# Mutating a minibinder against a bacterial luciferase domain-containing protein

The target, a bacterial luciferase domain-containing protein, offers a chemically mixed site. Tryptophans and leucines lie among histidines, acids and arginines, so a binder has to cover greasy surface while satisfying the polar groups beside it. Every structure and outcome here comes from a prediction, with nothing measured at the bench.

Target sequence: MDTPSVNRIAETVSAWPGIQTDRLPSNGTDFLLGRREIGHVHGNDSVDIPFPRRVRDELVAAGRAQPHHWLVQSGWVTIPLCTATDVERAIELLKLSYELAVN

Starting minibinder, 93 residues: MKKKKKLSPEELKKRRKEFDKLAKEAIETAEKEAKEDPEIALEGSLPMGRILDLMDVGEIEEALKEFKKGLKEYKKFLKEAKKERKKEKKKKN

Each step mutates the binder and is compared with the baseline, the best design so far. Mutations carry forward only when the step ranks higher.

## Step 1: F19→Q and L54→M

F19, in the binder's first helix, packs against target W70, and L54, in its third helix, against target P25. The double mutant ranks far lower. No reliable binding pose emerges, so there are no new contacts to read. Losing an aromatic partner for the tryptophan may be costly, but either mutation could be responsible.

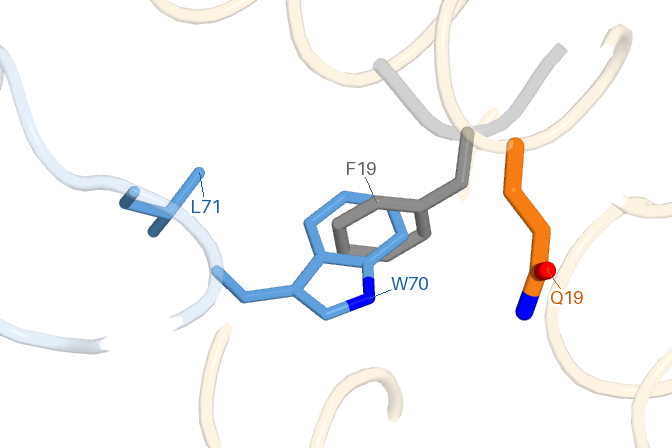
F19→Q beside target W70 and L71, with the old side chain gray, the new one orange and target residues blue. Here and below, any dashes link polar atoms that lie close in one sampled model; the text counts only contacts that most of the models share.

## Step 2: M55→L

M55, in the third helix, also rests on target W70. The ranking holds level. Leucine keeps that contact, suggesting that either hydrophobic side chain can cover this part of the ring.

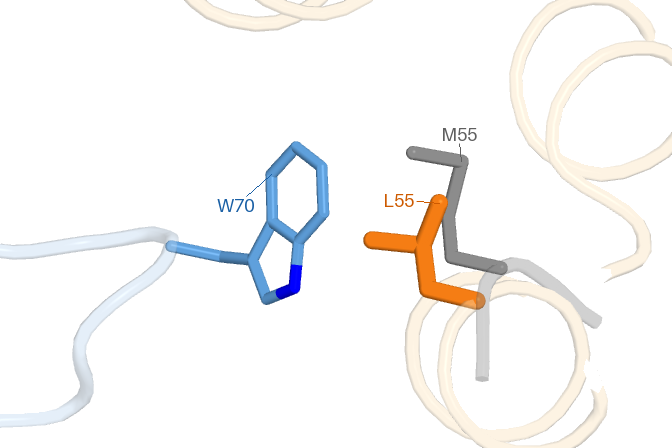
M55→L with target W70.

## Step 3: R16→M and I27→T

In the first helix, R16 lies against target W70 and I27 against target L71, Q73 and S74. This pair comes out behind in the prediction. M16 still meets the tryptophan, while T27 keeps only the serine. The smaller, more polar threonine may cover the loop poorly, though its effect is not isolated.

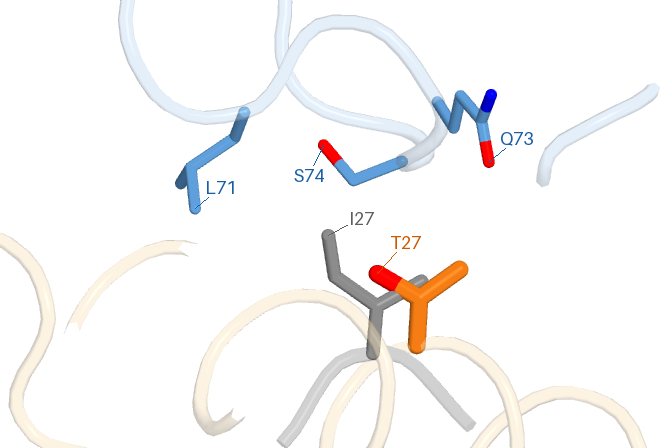
I27→T with target L71, Q73 and S74.

## Step 4: E43→A and L52→Q

E43, in the second helix, grazes target R35, while L52, in the third, packs against target H68, W70 and L71. The design ranks lower. A43 has no lasting contact, Q52 only brushes its surroundings, and the backbone hydrogen bond from binder S45 to target R35 disappears. A polar amide probably replaces leucine's packing poorly, although the alanine may contribute.

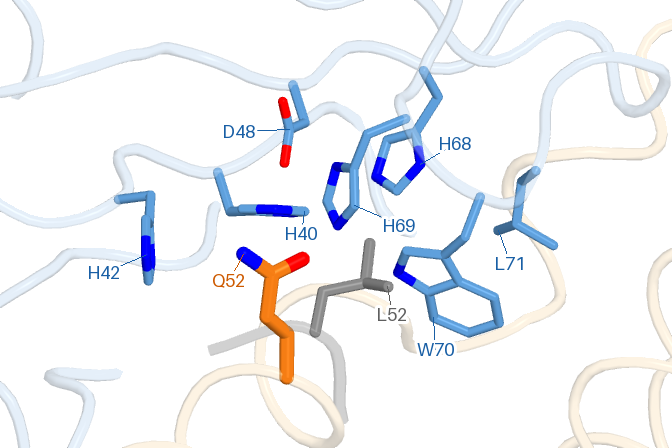
L52→Q among target H40, H42, H68, W70 and L71.

## Step 5: D56→H

D56, in the third helix, hydrogen-bonds to target W70. Histidine comes out ahead in the prediction and enters the baseline. It packs against target H42 and D45 and hydrogen-bonds to D45, while binder V57 gains contact with target P25. The likely benefit is that a hydrogen-bond donor replaces a negative charge near the target's aspartate.

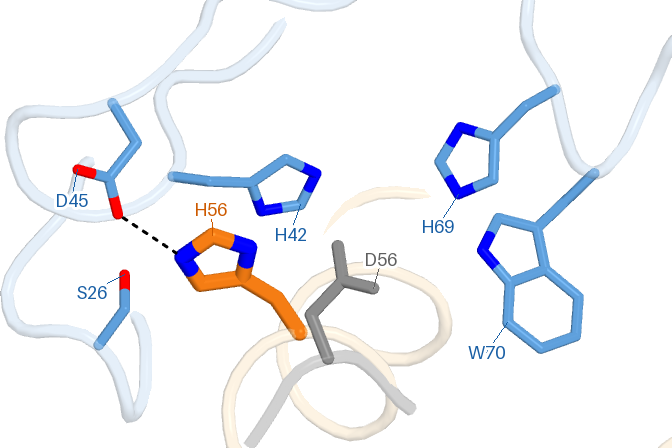
D56→H with target H42, D45 and W70.

## Step 6: D53→E

D53, in the third helix, packs against target L24, P25, S26 and H42, hydrogen-bonding to H42 and to both the side chain and backbone of S26. The longer acid makes no real difference to the ranking. It keeps the bond to target H42 and trades S26 for the backbone of target G28. Binder L54 and V57 lose packing on this loop while contacts form elsewhere, so the changes may cancel.

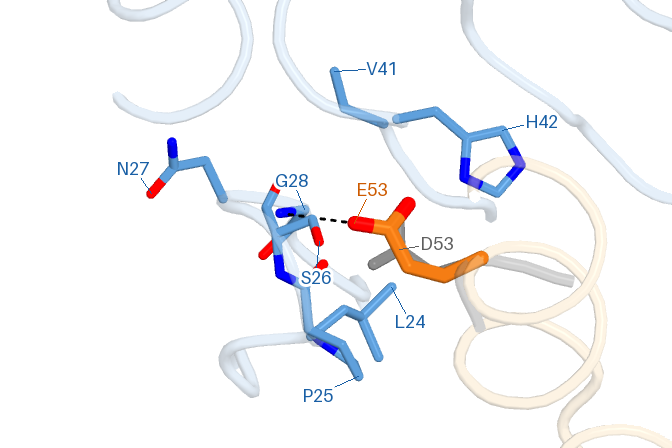
D53→E with target P25, S26, G28 and H42.

## Step 7: R16→Y

The baseline's R16 lies against target W70. With tyrosine, the design ranks about the same. Y16 packs on the same ring, so arginine's charge appears dispensable.

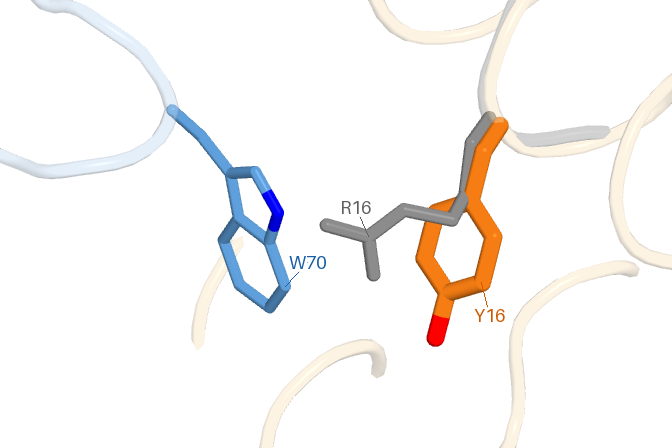
R16→Y with target W70.

## Step 8: R16→M and L52→A

Binder R16 contacts target W70, and binder L52 packs against target H68. The prediction puts this pair far behind. M16 makes no lasting contact, A52 barely reaches the target, and binder M55 loses target W70. Alanine probably leaves leucine's space unfilled, but methionine at 16 has now appeared in two lower-ranked designs and may share the cost.

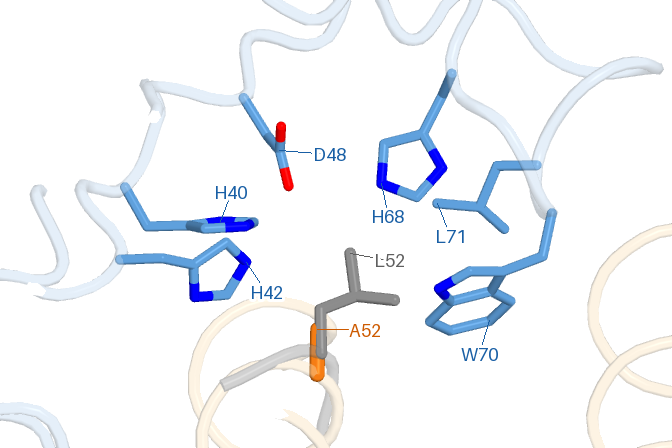
L52→A with target H40, H42, H68 and W70.

## Step 9: L52→E and F77→W

L52 sits against target H68, and F77, in the fourth helix, against target R35. The result is a lower rank. W77 keeps the arginine contact. E52 hydrogen-bonds to target H40 and H68 but brings its negative charge close to target D48, and binder M48 and M55 lose some packing. Repulsion and the cost of burying an acid may outweigh the new bonds.

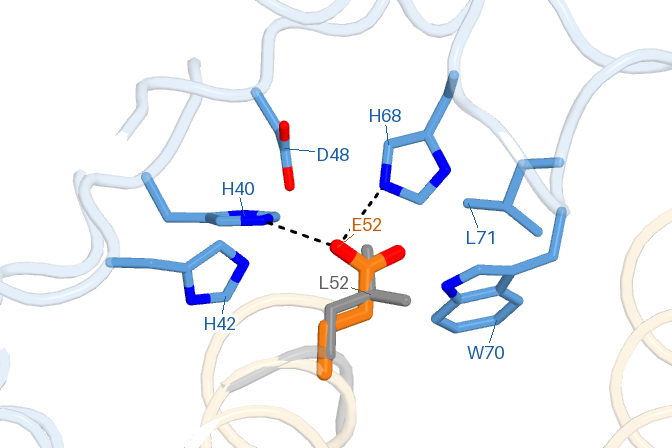
L52→E with target H40, D48, H68 and W70.

## Step 10: L42→F and D53→K

Binder L42, in the second helix, just reaches target R36, while D53 hydrogen-bonds to target S26 and H42. This design ranks far lower, and the prediction cannot place it with confidence. Lysine's side chain cannot accept hydrogen bonds as the acids do, which is a plausible cause, though the phenylalanine cannot be excluded.

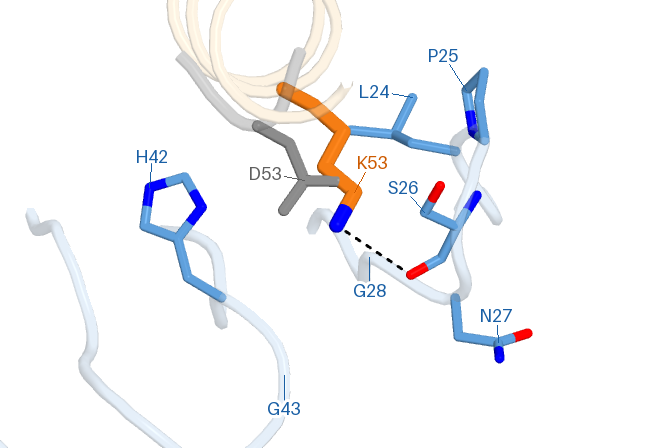
D53→K with target P25, S26 and H42.

## Step 11: L42→K and V57→L

Binder L42 grazes target R36, and V57, in the third helix, packs against target P25 and S26. Together the mutations rank higher, and both join the baseline. K42 packs against target N103, at the end of the chain shown, and hydrogen-bonds to its backbone. L57 keeps valine's partners. Lysine's reach and leucine's extra bulk could each help, and this step does not separate them.

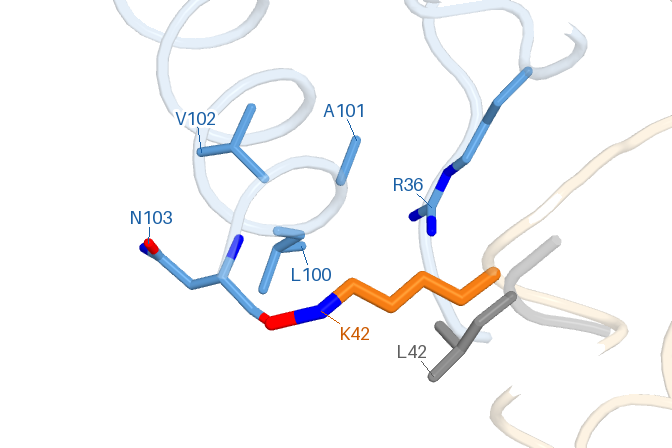
L42→K with target R36, A101 and N103.

## Step 12: E43→R and F77→W

Binder E43 lightly touches target R35 and R36, and F77 packs against R35. The pair comes out ahead in the prediction and becomes part of the baseline. R43 remains marginal and W77 keeps the same partner, so the contacts do not explain the gain. A larger ring may suit the arginine, but neither mutation is tested alone. W77 was also present in step 9, which adds to the suspicion that E52 caused that decline.

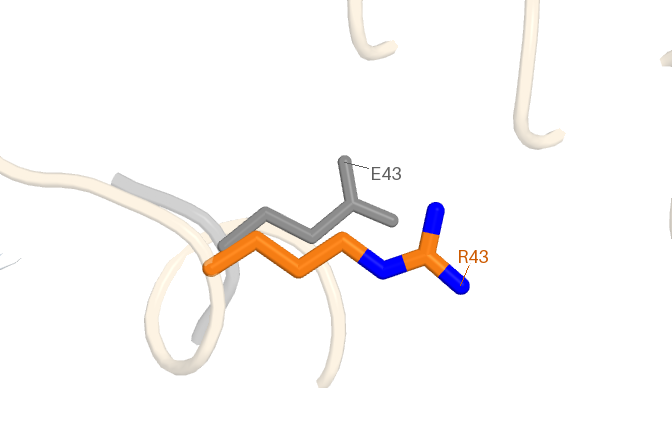
E43→R, with no target residue close enough to be drawn.

## Step 13: D53→Q

D53 still bridges target S26 and H42. The neutral amide leaves the rank essentially unchanged. Q53 keeps the bond to target H42 and finds the backbone of target P25. Taken with step 6, this suggests that hydrogen bonding to the histidine and the loop matters more than negative charge.

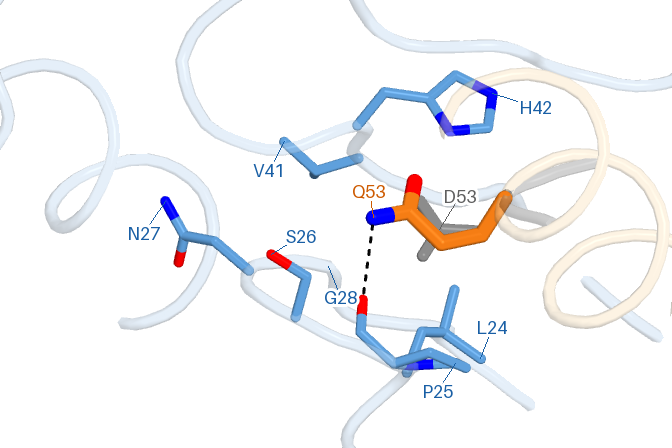
D53→Q with target L24, P25, S26 and H42.

## Step 14: R16→Y

In the current baseline, R16 only skims target W70. Tyrosine again comes out level. It packs against the ring, but that contact seems to add little.

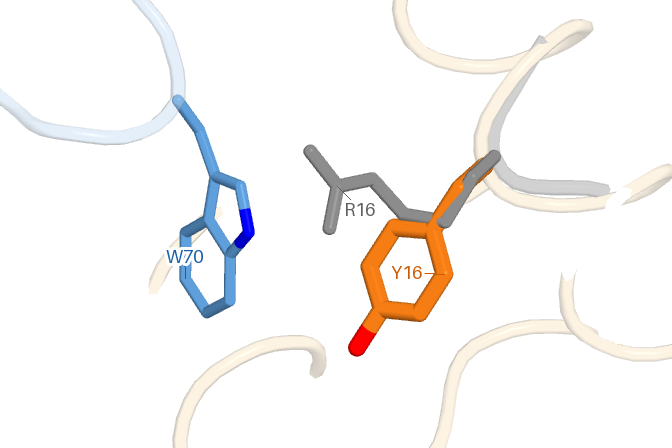
R16→Y beside target W70.

## Step 15: R16→L

The same lightly engaged arginine beside target W70 now becomes leucine. The rank is neither higher nor lower to any clear degree. L16 packs on the tryptophan, as does binder L52. Position 16 appears to be peripheral, accepting charged, aromatic and aliphatic side chains.

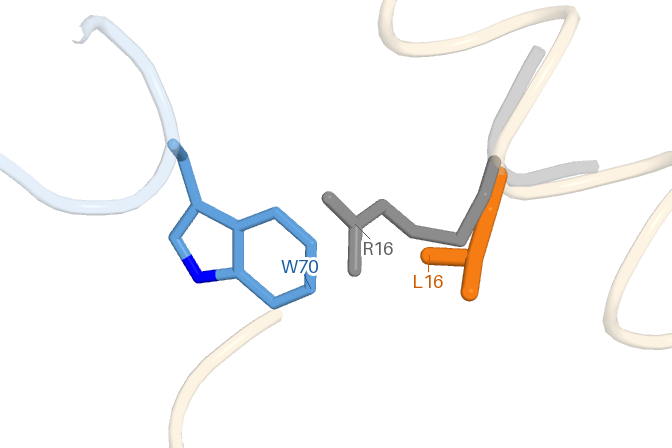
R16→L with target W70.

## Step 16: G49→Q and L52→I

G49, near the start of the third helix, hydrogen-bonds through its backbone to target E37, and L52 packs against target H68 and L71. The design falls far behind in the prediction. Q49 keeps the backbone bond and adds one to target D30, while I52 also reaches target H40, H42 and W76. However, binder I27 loses target L71 and binder K42 loses packing on target N103. Crowding from either mutation may be shifting the binder.

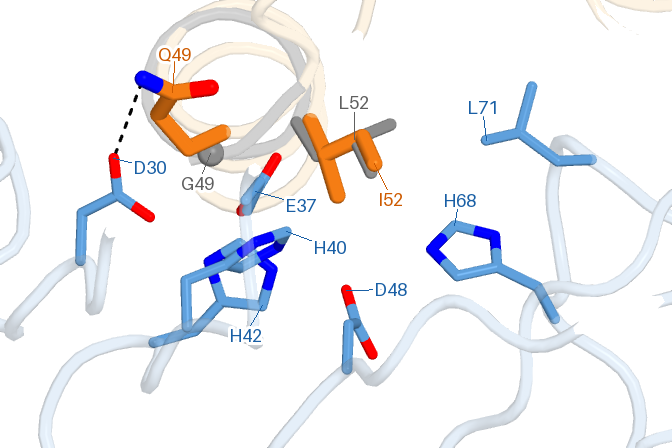
G49→Q and L52→I among target D30, E37, H40, H68 and L71.

## Step 17: G49→T and R50→I

G49 makes its backbone bond to target E37, and neighboring R50 brushes target L24, P25 and D30. These mutations rank lower. T49 hydrogen-bonds to target D30, E37 and H40, and I50 packs on target P25, yet binder D53 loses that proline and K42 again loses packing on target N103. Even a small side chain at 49 may disturb the fit, though the loss of R50 could also matter.

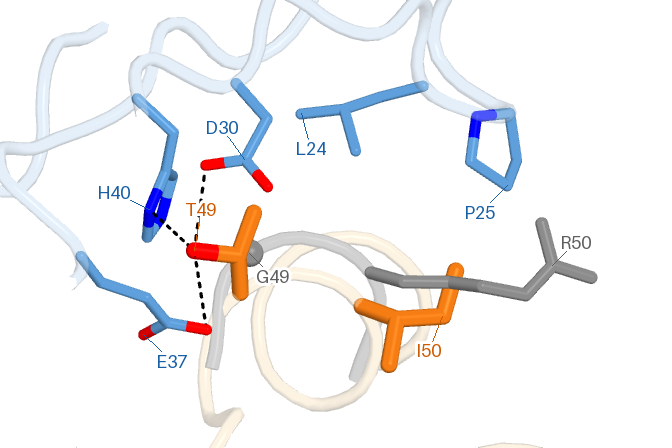
G49→T and R50→I with target L24, P25, D30, E37 and H40.

## Step 18: S45→Y and G49→W

S45, in the loop before the third helix, hydrogen-bonds to the backbones of target R35 and E37, and G49 also bonds to E37. A much lower rank follows. Y45 packs on target R36 and W49 spreads across target L24, D30, L32, E37 and H40, but the hydrogen bonds from both positions are gone. Bulk probably prevents the close approach those bonds require.

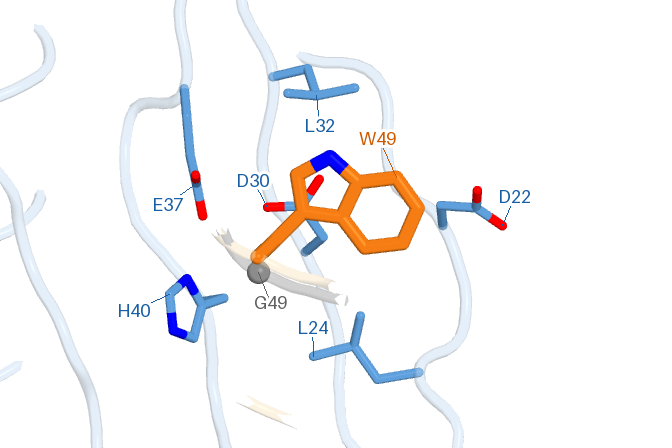
G49→W with target L24, D30, L32, E37 and H40.

## Step 19: S45→N and M48→V

S45 bonds to target R35 and E37, while M48, in the third helix, makes a backbone bond to E37 and packs against target L71 and W76. The prediction shows no clear change. N45 preserves serine's bonds and adds packing on target R36 and E37. V48 keeps the backbone bond and target W76 but loses L71. Retaining the hydrogen bonds may be why the pair is tolerated.

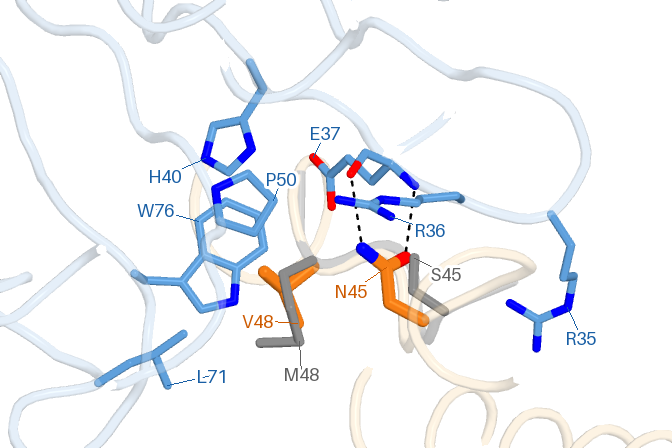
S45→N and M48→V with target R35, R36, E37, L71 and W76.

## The best design

The baseline from step 12 is the overall best, carrying L42→K, E43→R, D56→H, V57→L and F77→W. It ranks far higher than the start, and its predicted interface is confident.

Final sequence: MKKKKKLSPEELKKRRKEFDKLAKEAIETAEKEAKEDPEIAKRGSLPMGRILDLMHLGEIEEALKEFKKGLKEYKKWLKEAKKERKKEKKKKN

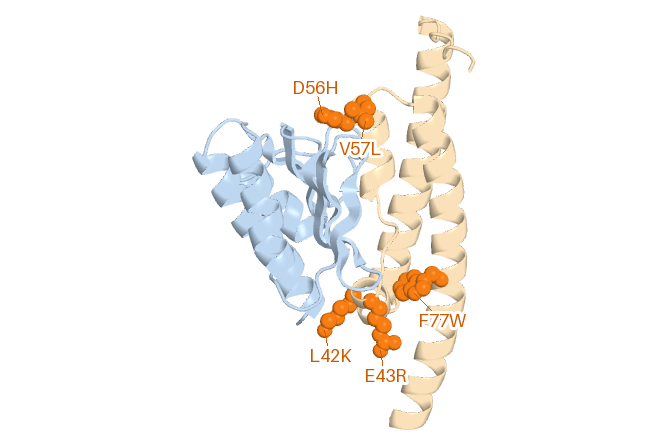
The final complex, with the target pale blue, the binder pale orange and side chains that differ from the start as orange spheres.

## What this target wants from a binder

The predictions favor a close approach to target R35 and E37, with hydrogen bonds from binder positions 45, 48 and 49. Serine or asparagine fits at 45, and glycine looks best at 49. Every design with a side chain at 49 ranks lower despite added contacts, although each carries a second mutation.

Around target H68, W70, L71 and W76, the favored design uses hydrophobic packing from binder F19, I27, M48, L52 and M55. Leucine also serves at 55, while position 16 accepts arginine, tyrosine or leucine. Leucine is the safest choice at 52, where smaller, polar, acidic and β-branched replacements all rank lower, again in paired mutations.

On the polar side, position 53 suits a hydrogen-bonding partner for target H42 and the P25 loop: aspartate, glutamate or glutamine. Histidine at 56, facing target D45, is the only gain traced to a single mutation. Binder L54 and L57 cover target P25, K42 reaches target N103 and W77 rests on target R35. Binder E31 forms a salt bridge with target R53, though its importance is untested.

The predictions argue against acids near target D45 or D48, lysine at binder position 53, polar replacements for binder F19 or I27, and bulk that crowds the backbone bonds to target R35 and E37.